The target is the HTH-type transcriptional regulator Rgg C-terminal domain-containing protein from Tetragenococcus halophilus.

Target sequence: MLPYSLMIILLQEVLKAQNRYTFYRNSDFIFAMALSNCIDRMIIEGDVTNAIKNLRLLNNLTIEITMDGFRLLAKYYEAKVTFLYLDEIKGEEELLNVLTTSQFLGNGQLVDEIKGLID

Starting minibinder sequence: DEEEEEEEEELAFVEDLEEIVDDVYNSYDDEDKAEVAEAIVEFLSMFKEAFADNPEAVETLEDLMALYRELKEALEDDDDD

Co-folded model of the target and the binder:
């Protein structure tokens, strides 16, 4: 398992490089993938501050319609952070909204994850 | 054309990952580098799915991961002596 402190250091170095890559189209997908994996780990570790900070970055990277999968995932992580660490009632409402959307889109993996979380 | 240009940019990004992880690796003292090399392999593996449609980028990334695995093994053998 990657040590959490090393993950943060490596992510920060990759994000510093982001400005060098703003000129090519696939860079946002690459950074969104890296961010989503690291945000998942931040939530597991209870690092709410870093999770929120990096969710803002993820939302900025996923504005394009071709990034709808990452936008749904970002909404899931926002709801999960709220549910686990900030406001359980509001977080549950948000998770149910993501659940409904995931069911409509046929995203069985997110459906299963949300059901397991609320259980 | 557009697809080929995107693949070249992806390969260039993997080459920049090489520079980034090399800089991080060299910033640690020798006694820590085996652990850092292992962590670098795990970090790089997060990017494999992002390049799944680009075999050259995946191959380059896997070669980089193999390099750090070999570095880890070499460092652990020296420490045993």
């Amino acid at each position: 398992m990657l040590p959490y402190s090393l993950m943060i250091i490596l992510l920060q170095e990759v994000l510093k490089a982001q400005n060098r890559y703003t000129f090519y189209r696939n860079s946002d997908f690459i950074f969104a993938m890296a961010l989503s994996n690291c945000i998942d780990r931040m939530i597991i570790e209870g690092d709410v501050t870093n999770a929120i900070k990096n969710l803002r970055l993820l939302n900025n990277l996923t504005i394009e319609i071709t990034m709808d999968g990452f936008r749904l995932l970002a909404k899931y992580y926002e709801a999960k952070v709220t549910f686990l660490y900030l406001d359980e009632i509001k977080g549950e409402e948000e998770l149910l909204n993501v659940l409904t959307t995931s069911q409509f889109l046929g995203n069985g993996q997110l459906v299963d994850e949300i059901k397991g979380l609320i259980d | 054309d557009e697809e080929e240009e995107e693949e070249e940019e992806e390969l260039a990004f993997v080459e920049d990952l090489e520079e980034i992880v090399d800089d991080v690796y060299n910033s640690y003292d020798d006694e820590d580098k085996a652990e850092v090399a292992e962590a670098i392999v795990e970090f790089l593996s997060m990017f494999k799915e992002a390049f799944a449609d680009n075999p050259e980028a995946v191959e380059t990334l896997e070669d980089l991961m193999a390099l750090y695995r070999e570095l880890k093994e070499a460092l652990e053998d020296d420490d045993d002596d």

All structures and outcomes here are computed rather than measured, so read every change in binding as a prediction.

Problem 1. With the starting design as the template, what does the swap A12K do in the binder's first helix?

Solution. Predicted binding stays about the same. Alanine only grazes target Y21, and the longer, charged lysine does no more. The template keeps A12.

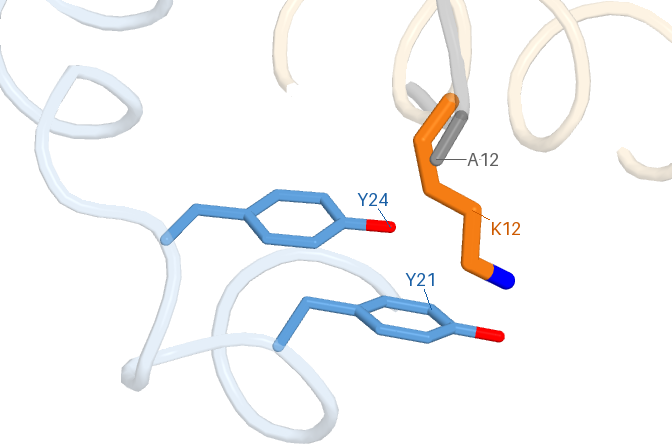
A12K beside target Y21 and Y24, with the old side chain gray, the new one orange and target residues blue. The close-ups each come from a single predicted structure, whose polar contacts are dashed; the discussion ignores those that don't recur across predictions.

Problem 2. What happens with F13L + E49D + F51A, spanning the first helix and the loop after the second?

Solution. Computed binding hardly moves, and the template stands. Binder F13 rests against target Y21, I30 and F31; leucine keeps the last two and trades Y21 for S27. In the loop, D49 loses a faint contact with target M33, and A51 retains little of phenylalanine's packing against target I30. Neither ring seems indispensable in this setting.

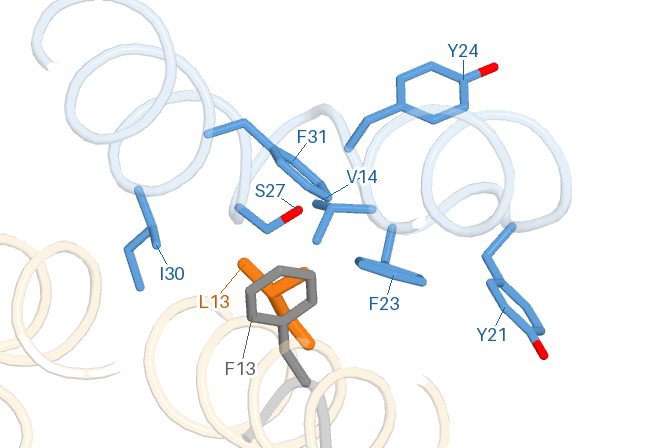
F13L among target residues including Y21, S27, I30 and F31.

Problem 3. How does the first helix take a larger hydrophobic side chain, L17F?

Solution. The swap is predicted to impair binding and is dropped. Leucine lightly touches target V14, whereas the variant cannot be placed reliably. The rigid ring may be too bulky here, though no dependable contacts confirm that.

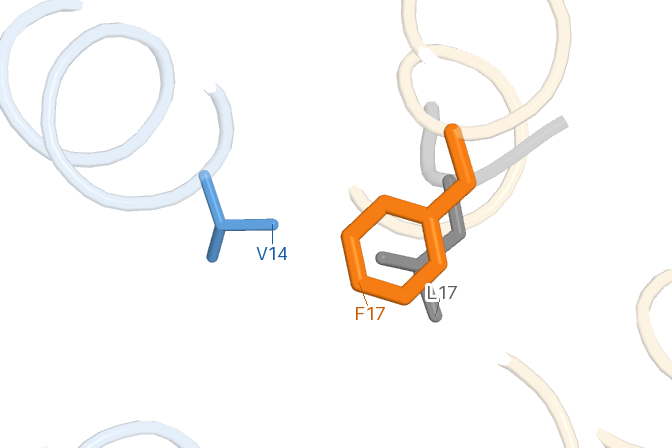
L17F next to target V14.

Problem 4. What follows from E5L + A12K + D16M, all in the first helix?

Solution. Predicted binding is stronger, and all three swaps enter the template. Binder D16 touched and hydrogen-bonded to target Y21. Methionine gives up the bond but lies across target A17, Y21 and F23, a largely nonpolar patch that plausibly suits it better than a carboxylate. Neither L5 nor K12 of the binder makes a steady contact, and A12K alone was neutral, so D16M is the likeliest contributor, although this trial does not isolate it.

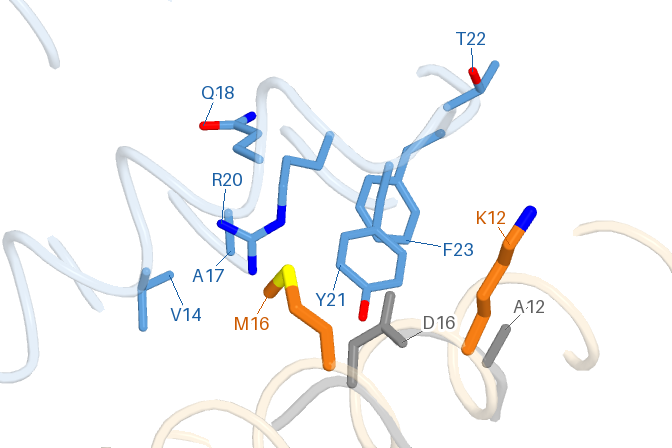
D16M and A12K with target residues including A17, Y21 and F23.

Problem 5. How does the new template respond to I20L + E42Y + A50M?

Solution. Computed binding goes down sharply, so the swaps are discarded. In the template, I20 sits against target E13, V14 and A17, E42 hydrogen-bonds to the backbone of target M1 and L2, and A50 touches target I30. Three separate sites change together, and the variant has no trustworthy bound arrangement to show which matters.

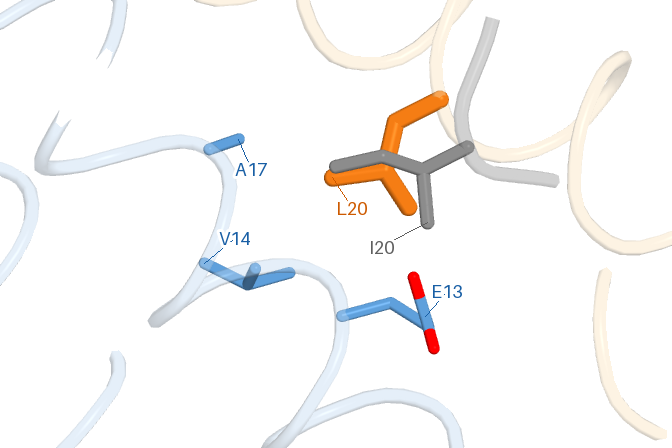
I20L beside target E13, V14 and A17.

Problem 6. Does removing a hydroxyl with Y28F matter in the loop after the first helix?

Solution. The predicted effect is neutral, and the template keeps Y28. Either ring leans on target L6, which suggests that this contact needs no hydroxyl.

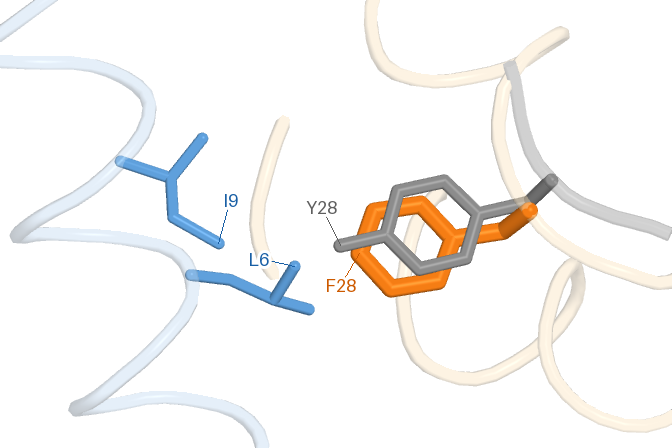
Y28F with target L6 and I9.

Problem 7. And the same chemistry within the first helix, Y25F?

Solution. Predicted binding is essentially unchanged. Neither side chain has a lasting contact with the target, so there is little at the interface to gain or lose. The template retains Y25.

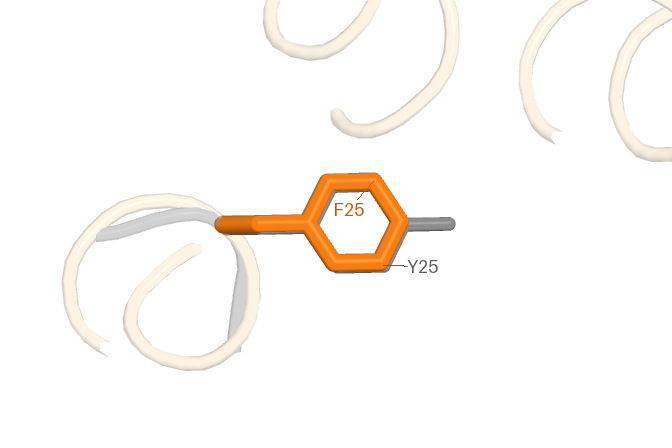
Y25F, with no target residue near enough to be drawn.

Problem 8. What does a shorter, uncharged side chain do in E9S?

Solution. This swap is predicted to stabilize the complex, and S9 joins the template. Like glutamate, serine touches target Y24 and hydrogen-bonds to its backbone. The gains lie nearby, where binder E2 and E6 now also meet that tyrosine. A small polar residue may let the start of the helix settle against the target loop while preserving the bond.

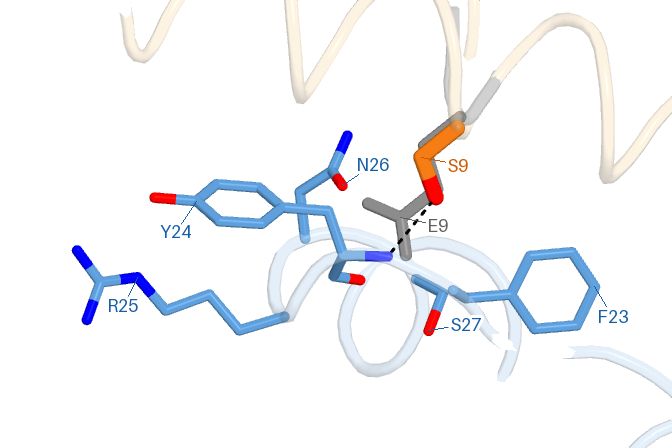
E9S beside target F23, Y24, R25, N26 and S27.

Problem 9. What comes of replacing three first-helix glutamates with E2D + E6I + E10W?

Solution. The predicted effect is negative, and the glutamates stay. Binder E2 made a salt bridge with target R25 and a hydrogen bond to Y24, binder E6 lay against target Y24 and N26, and binder E10 hydrogen-bonded to target N26. None of the replacements holds a steady contact, and binder S9 loses its bond too. This target loop appears to prefer polar partners with enough reach.

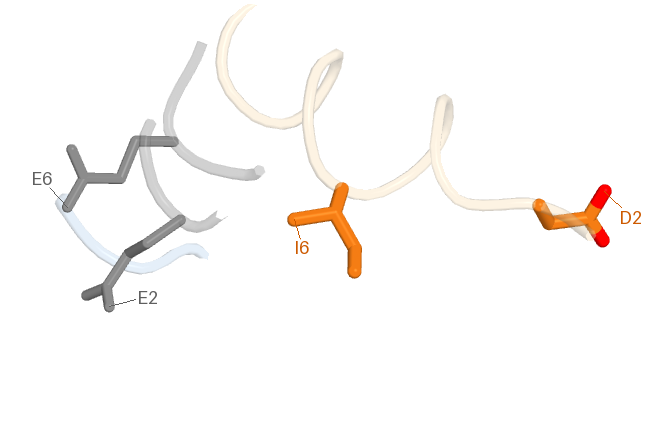
E6I and E2D, with the old binder laid onto the new pose and no target residue close enough to draw.

Problem 10. Where does M16L + E35R + F43Y lead, with changes in both the first and second helices?

Solution. Predicted binding is far weaker, leaving the template as it is. Binder M16 covered target A17, Y21, F23 and F31, binder F43 nestled among target L2, L10, L11 and V14, and binder E35 only brushed target P3. The variant yields no reliable structure of the complex. Disturbing two hydrophobic patches could be costly, but the swaps cannot be judged separately.

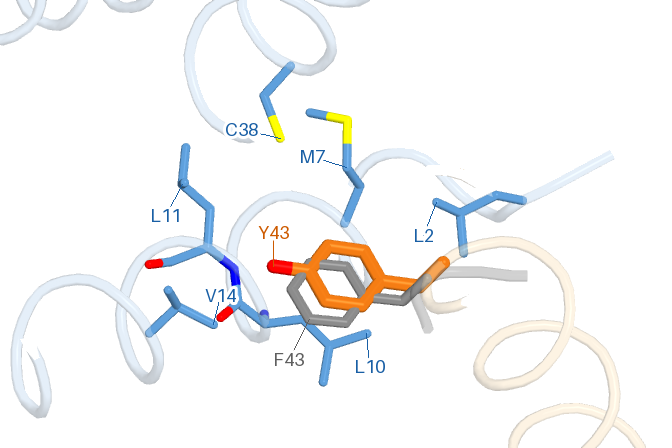
F43Y among target residues including L2, L10, L11 and V14.

Problem 11. What about S9E + M16D + I20L, which includes two returns to starting residues?

Solution. The combination is predicted to destabilize the complex severely and is set aside. It undoes the serine beside target Y24 and the methionine over target Y21 and F23, while reshaping the side chain against target V14. The new contacts are too uncertain to read. The reversions probably forfeit earlier gains, and I20L has now appeared in two large losses.

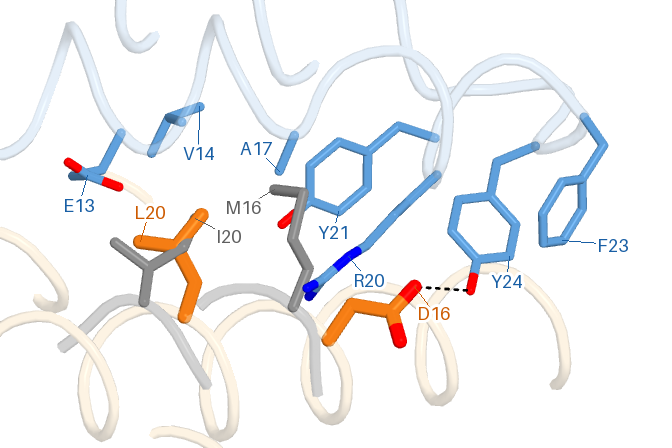
M16D and I20L with target residues including E13, V14, A17, Y21 and F23.

Problem 12. How does E2W + F13Q + E19D fare along the first helix?

Solution. Computed binding goes down, and nothing is carried forward. Tryptophan loses the hold that binder E2 had on target Y24 and R25. Binder F13 touched target F23, I30 and F31, of which glutamine keeps only I30. Binder D19 preserves the hydrogen bond to target Y21, so the lost salt bridge and reduced nonpolar packing are the more plausible causes.

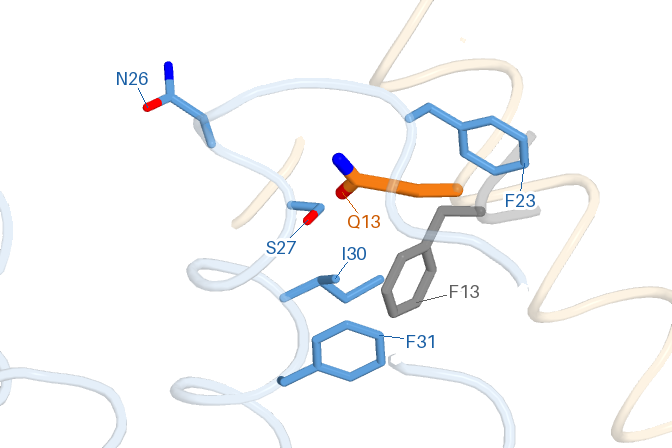
F13Q near target F23, N26, S27, I30 and F31.

Problem 13. What if a charge reversal accompanies two hydrophobic swaps, K12E + V36I + F51V?

Solution. The predicted effect is strongly negative, so the template holds. Binder K12 had come to lie along target Y21 and F23 and bond to the backbone of T22; glutamate turns to target Y24 instead, while binder E2, L5 and E6 lose their packing there. Binder position 36 loosens against target L6, and position 51 leaves target I30. Since F51A was tolerated in an earlier combination, the rearrangement around target Y24 may matter more than the missing ring.

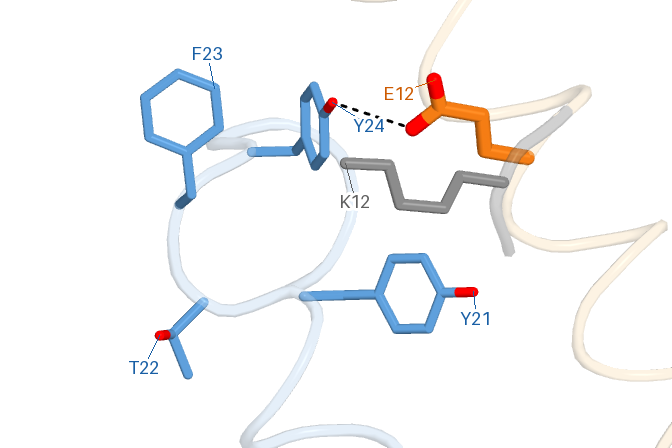
K12E beside target Y21, T22, F23 and Y24.

Problem 14. What is the effect of E10P + E19D + E42P?

Solution. These swaps are predicted to impair binding greatly and are not kept. Hydrogen bonds disappear at all three binder positions: from 10 to target N26, from 19 to target Y21, and from 42 to the backbone of target M1 and L2. Proline also lacks the amide hydrogen that a helix relies on, so placing one in each of these helices may distort them.

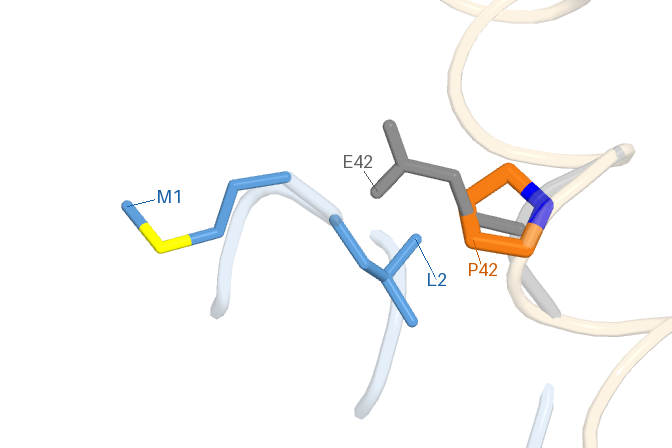
E42P with target M1 and L2.

Problem 15. Which way does F13Y + E42D + E49G move the prediction?

Solution. Computed binding goes up substantially, and this variant becomes the template. Binder Y13 keeps phenylalanine's contacts with target F23 and I30, gives up F31, and adds V14, S27 and Q18, hydrogen-bonding to the last. Tyrosine seems well matched to a nonpolar site with a polar partner at its edge. Binder D42 lets go of target M1 and L2, and binder G49 scarcely reaches target M33. The contacts thus point to F13Y, without separating it from its companions.

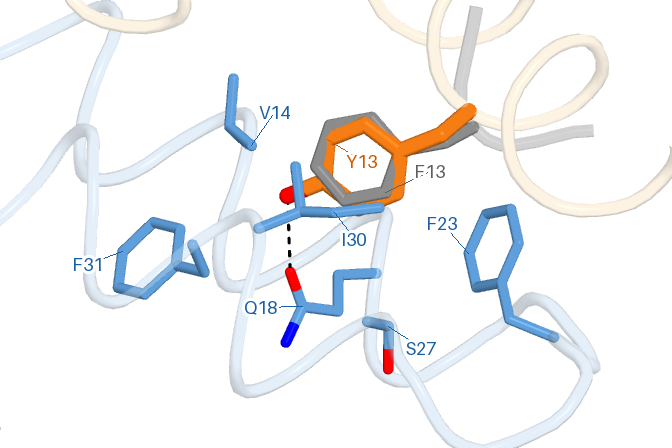
F13Y among target V14, Q18, F23, S27, I30 and F31.

Problem 16. What do three new aromatic side chains, Y28W + E35F + F43Y, bring?

Solution. Predicted binding is much weaker, and the template is retained. Binder W28 keeps target L6 but trades L2 for I9, while binder position 35 shifts from target L2 to P3. Binder Y43 stays against target L10, L11 and V14 and even hydrogen-bonds to the backbone of L10 and L11. The contacts alone do not explain the loss. One possibility, consistent with both trials containing F43Y, is that burying a hydroxyl among leucines costs more than its bonds repay.

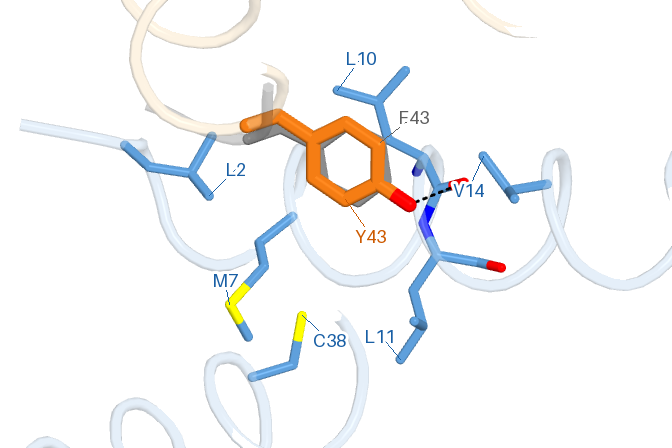
F43Y surrounded by target L2, M7, L10, L11, V14 and C38.

Problem 17. What does a single charge reversal, E10R, do?

Solution. It is predicted to destabilize the complex, so the template keeps E10. Glutamate hydrogen-bonded to target N26, whereas arginine lies against target I30 without that bond. Tryptophan and proline also lacked it in earlier combinations, which supports the inference that this position wants a hydrogen-bond acceptor.

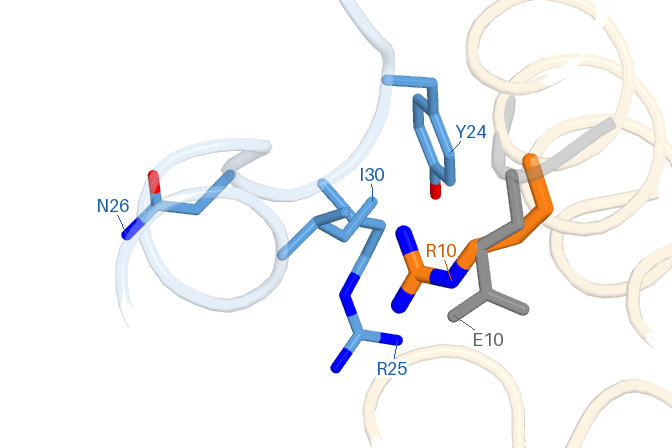
E10R near target Y24, R25, N26 and I30.

Problem 18. How does a flexible side chain compare with a ring in Y13M?

Solution. Computed binding goes down steeply, and Y13 stays in the template. Methionine finds target Y21, Y24, S27, I30 and F31, but loses V14, F23 and the hydrogen bond to Q18. Binder E2 and L5 also slip off target Y24, and binder S9 loses its bond there. This lone swap shows that tyrosine matters to the prediction, probably because its rigid ring and hydroxyl help seat the helix.

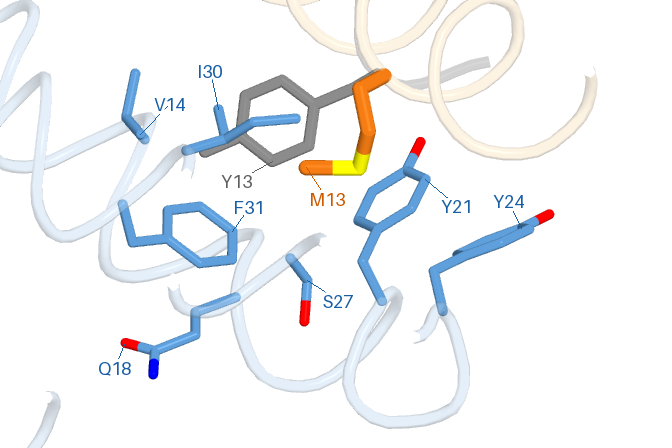
Y13M with target residues including V14, Q18, Y21, Y24 and I30.

Problem 19. What results from K12A + M16V + I20L, on one face of the first helix?

Solution. The predicted effect is large and negative, and the template is unchanged. Alanine loses lysine's contact with target F23. Valine only skims target A17, where methionine spanned A17, Q18, Y21 and F23. Leucine keeps target E13 and V14 but misses A17. Packing thins all along this face, a likely reason for the loss, though no single swap can be blamed.

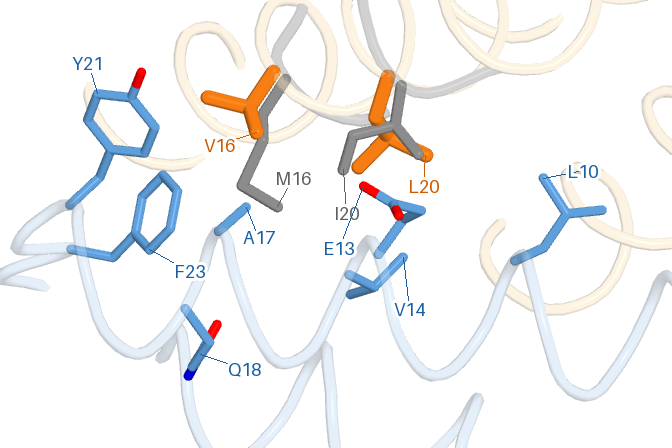
I20L and M16V with target residues including E13, V14, A17, Y21 and F23.

The best design overall is the template from trial 15. It carries E5L + E9S + A12K + F13Y + D16M + E42D + E49G, its interface is modeled with confidence, and its predicted binding is far stronger than that of the starting design.

Final sequence: DEEELEEESELKYVEMLEEIVDDVYNSYDDEDKAEVAEAIVDFLSMFKGAFADNPEAVETLEDLMALYRELKEALEDDDDD

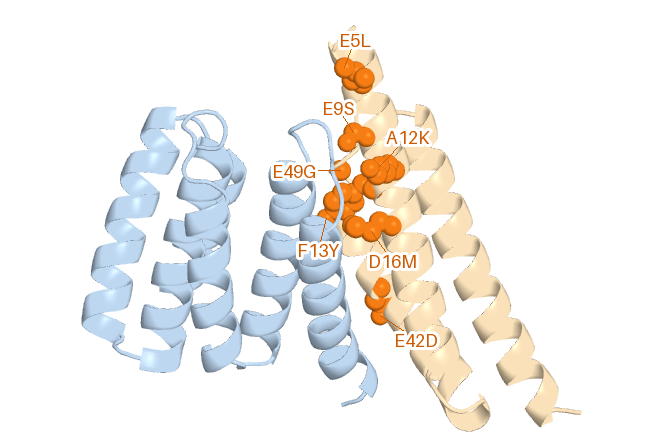
The whole final complex, with the target pale blue, the binder pale orange and side chains that differ from the start as orange spheres.

What, then, does this target want? At the center, the predictions favor a tyrosine at binder position 13 that packs among target V14, F23 and I30 and bonds to Q18. Beside it they favor a long, flexible methionine at 16 over target A17, Y21 and F23, with lysine at 12 and isoleucine at 20. Facing target Y24, R25 and N26, they favor a small serine at binder position 9 and glutamates at 2, 6 and 10.

The rest of the modeled interface is largely hydrophobic. Binder F43 meets target L10, L11 and V14, binder Y28, V36 and A39 gather around target L6, and binder M46 and F47 cover the target helix around A34. Phenylalanine serves about as well as tyrosine at binder positions 25 and 28.

The predictions argue against phenylalanine at binder position 17, arginine at 10 and methionine at 13. They also disfavor I20L, F43Y, shorter residues at 16 and prolines within the helices, although that evidence comes only from combined swaps.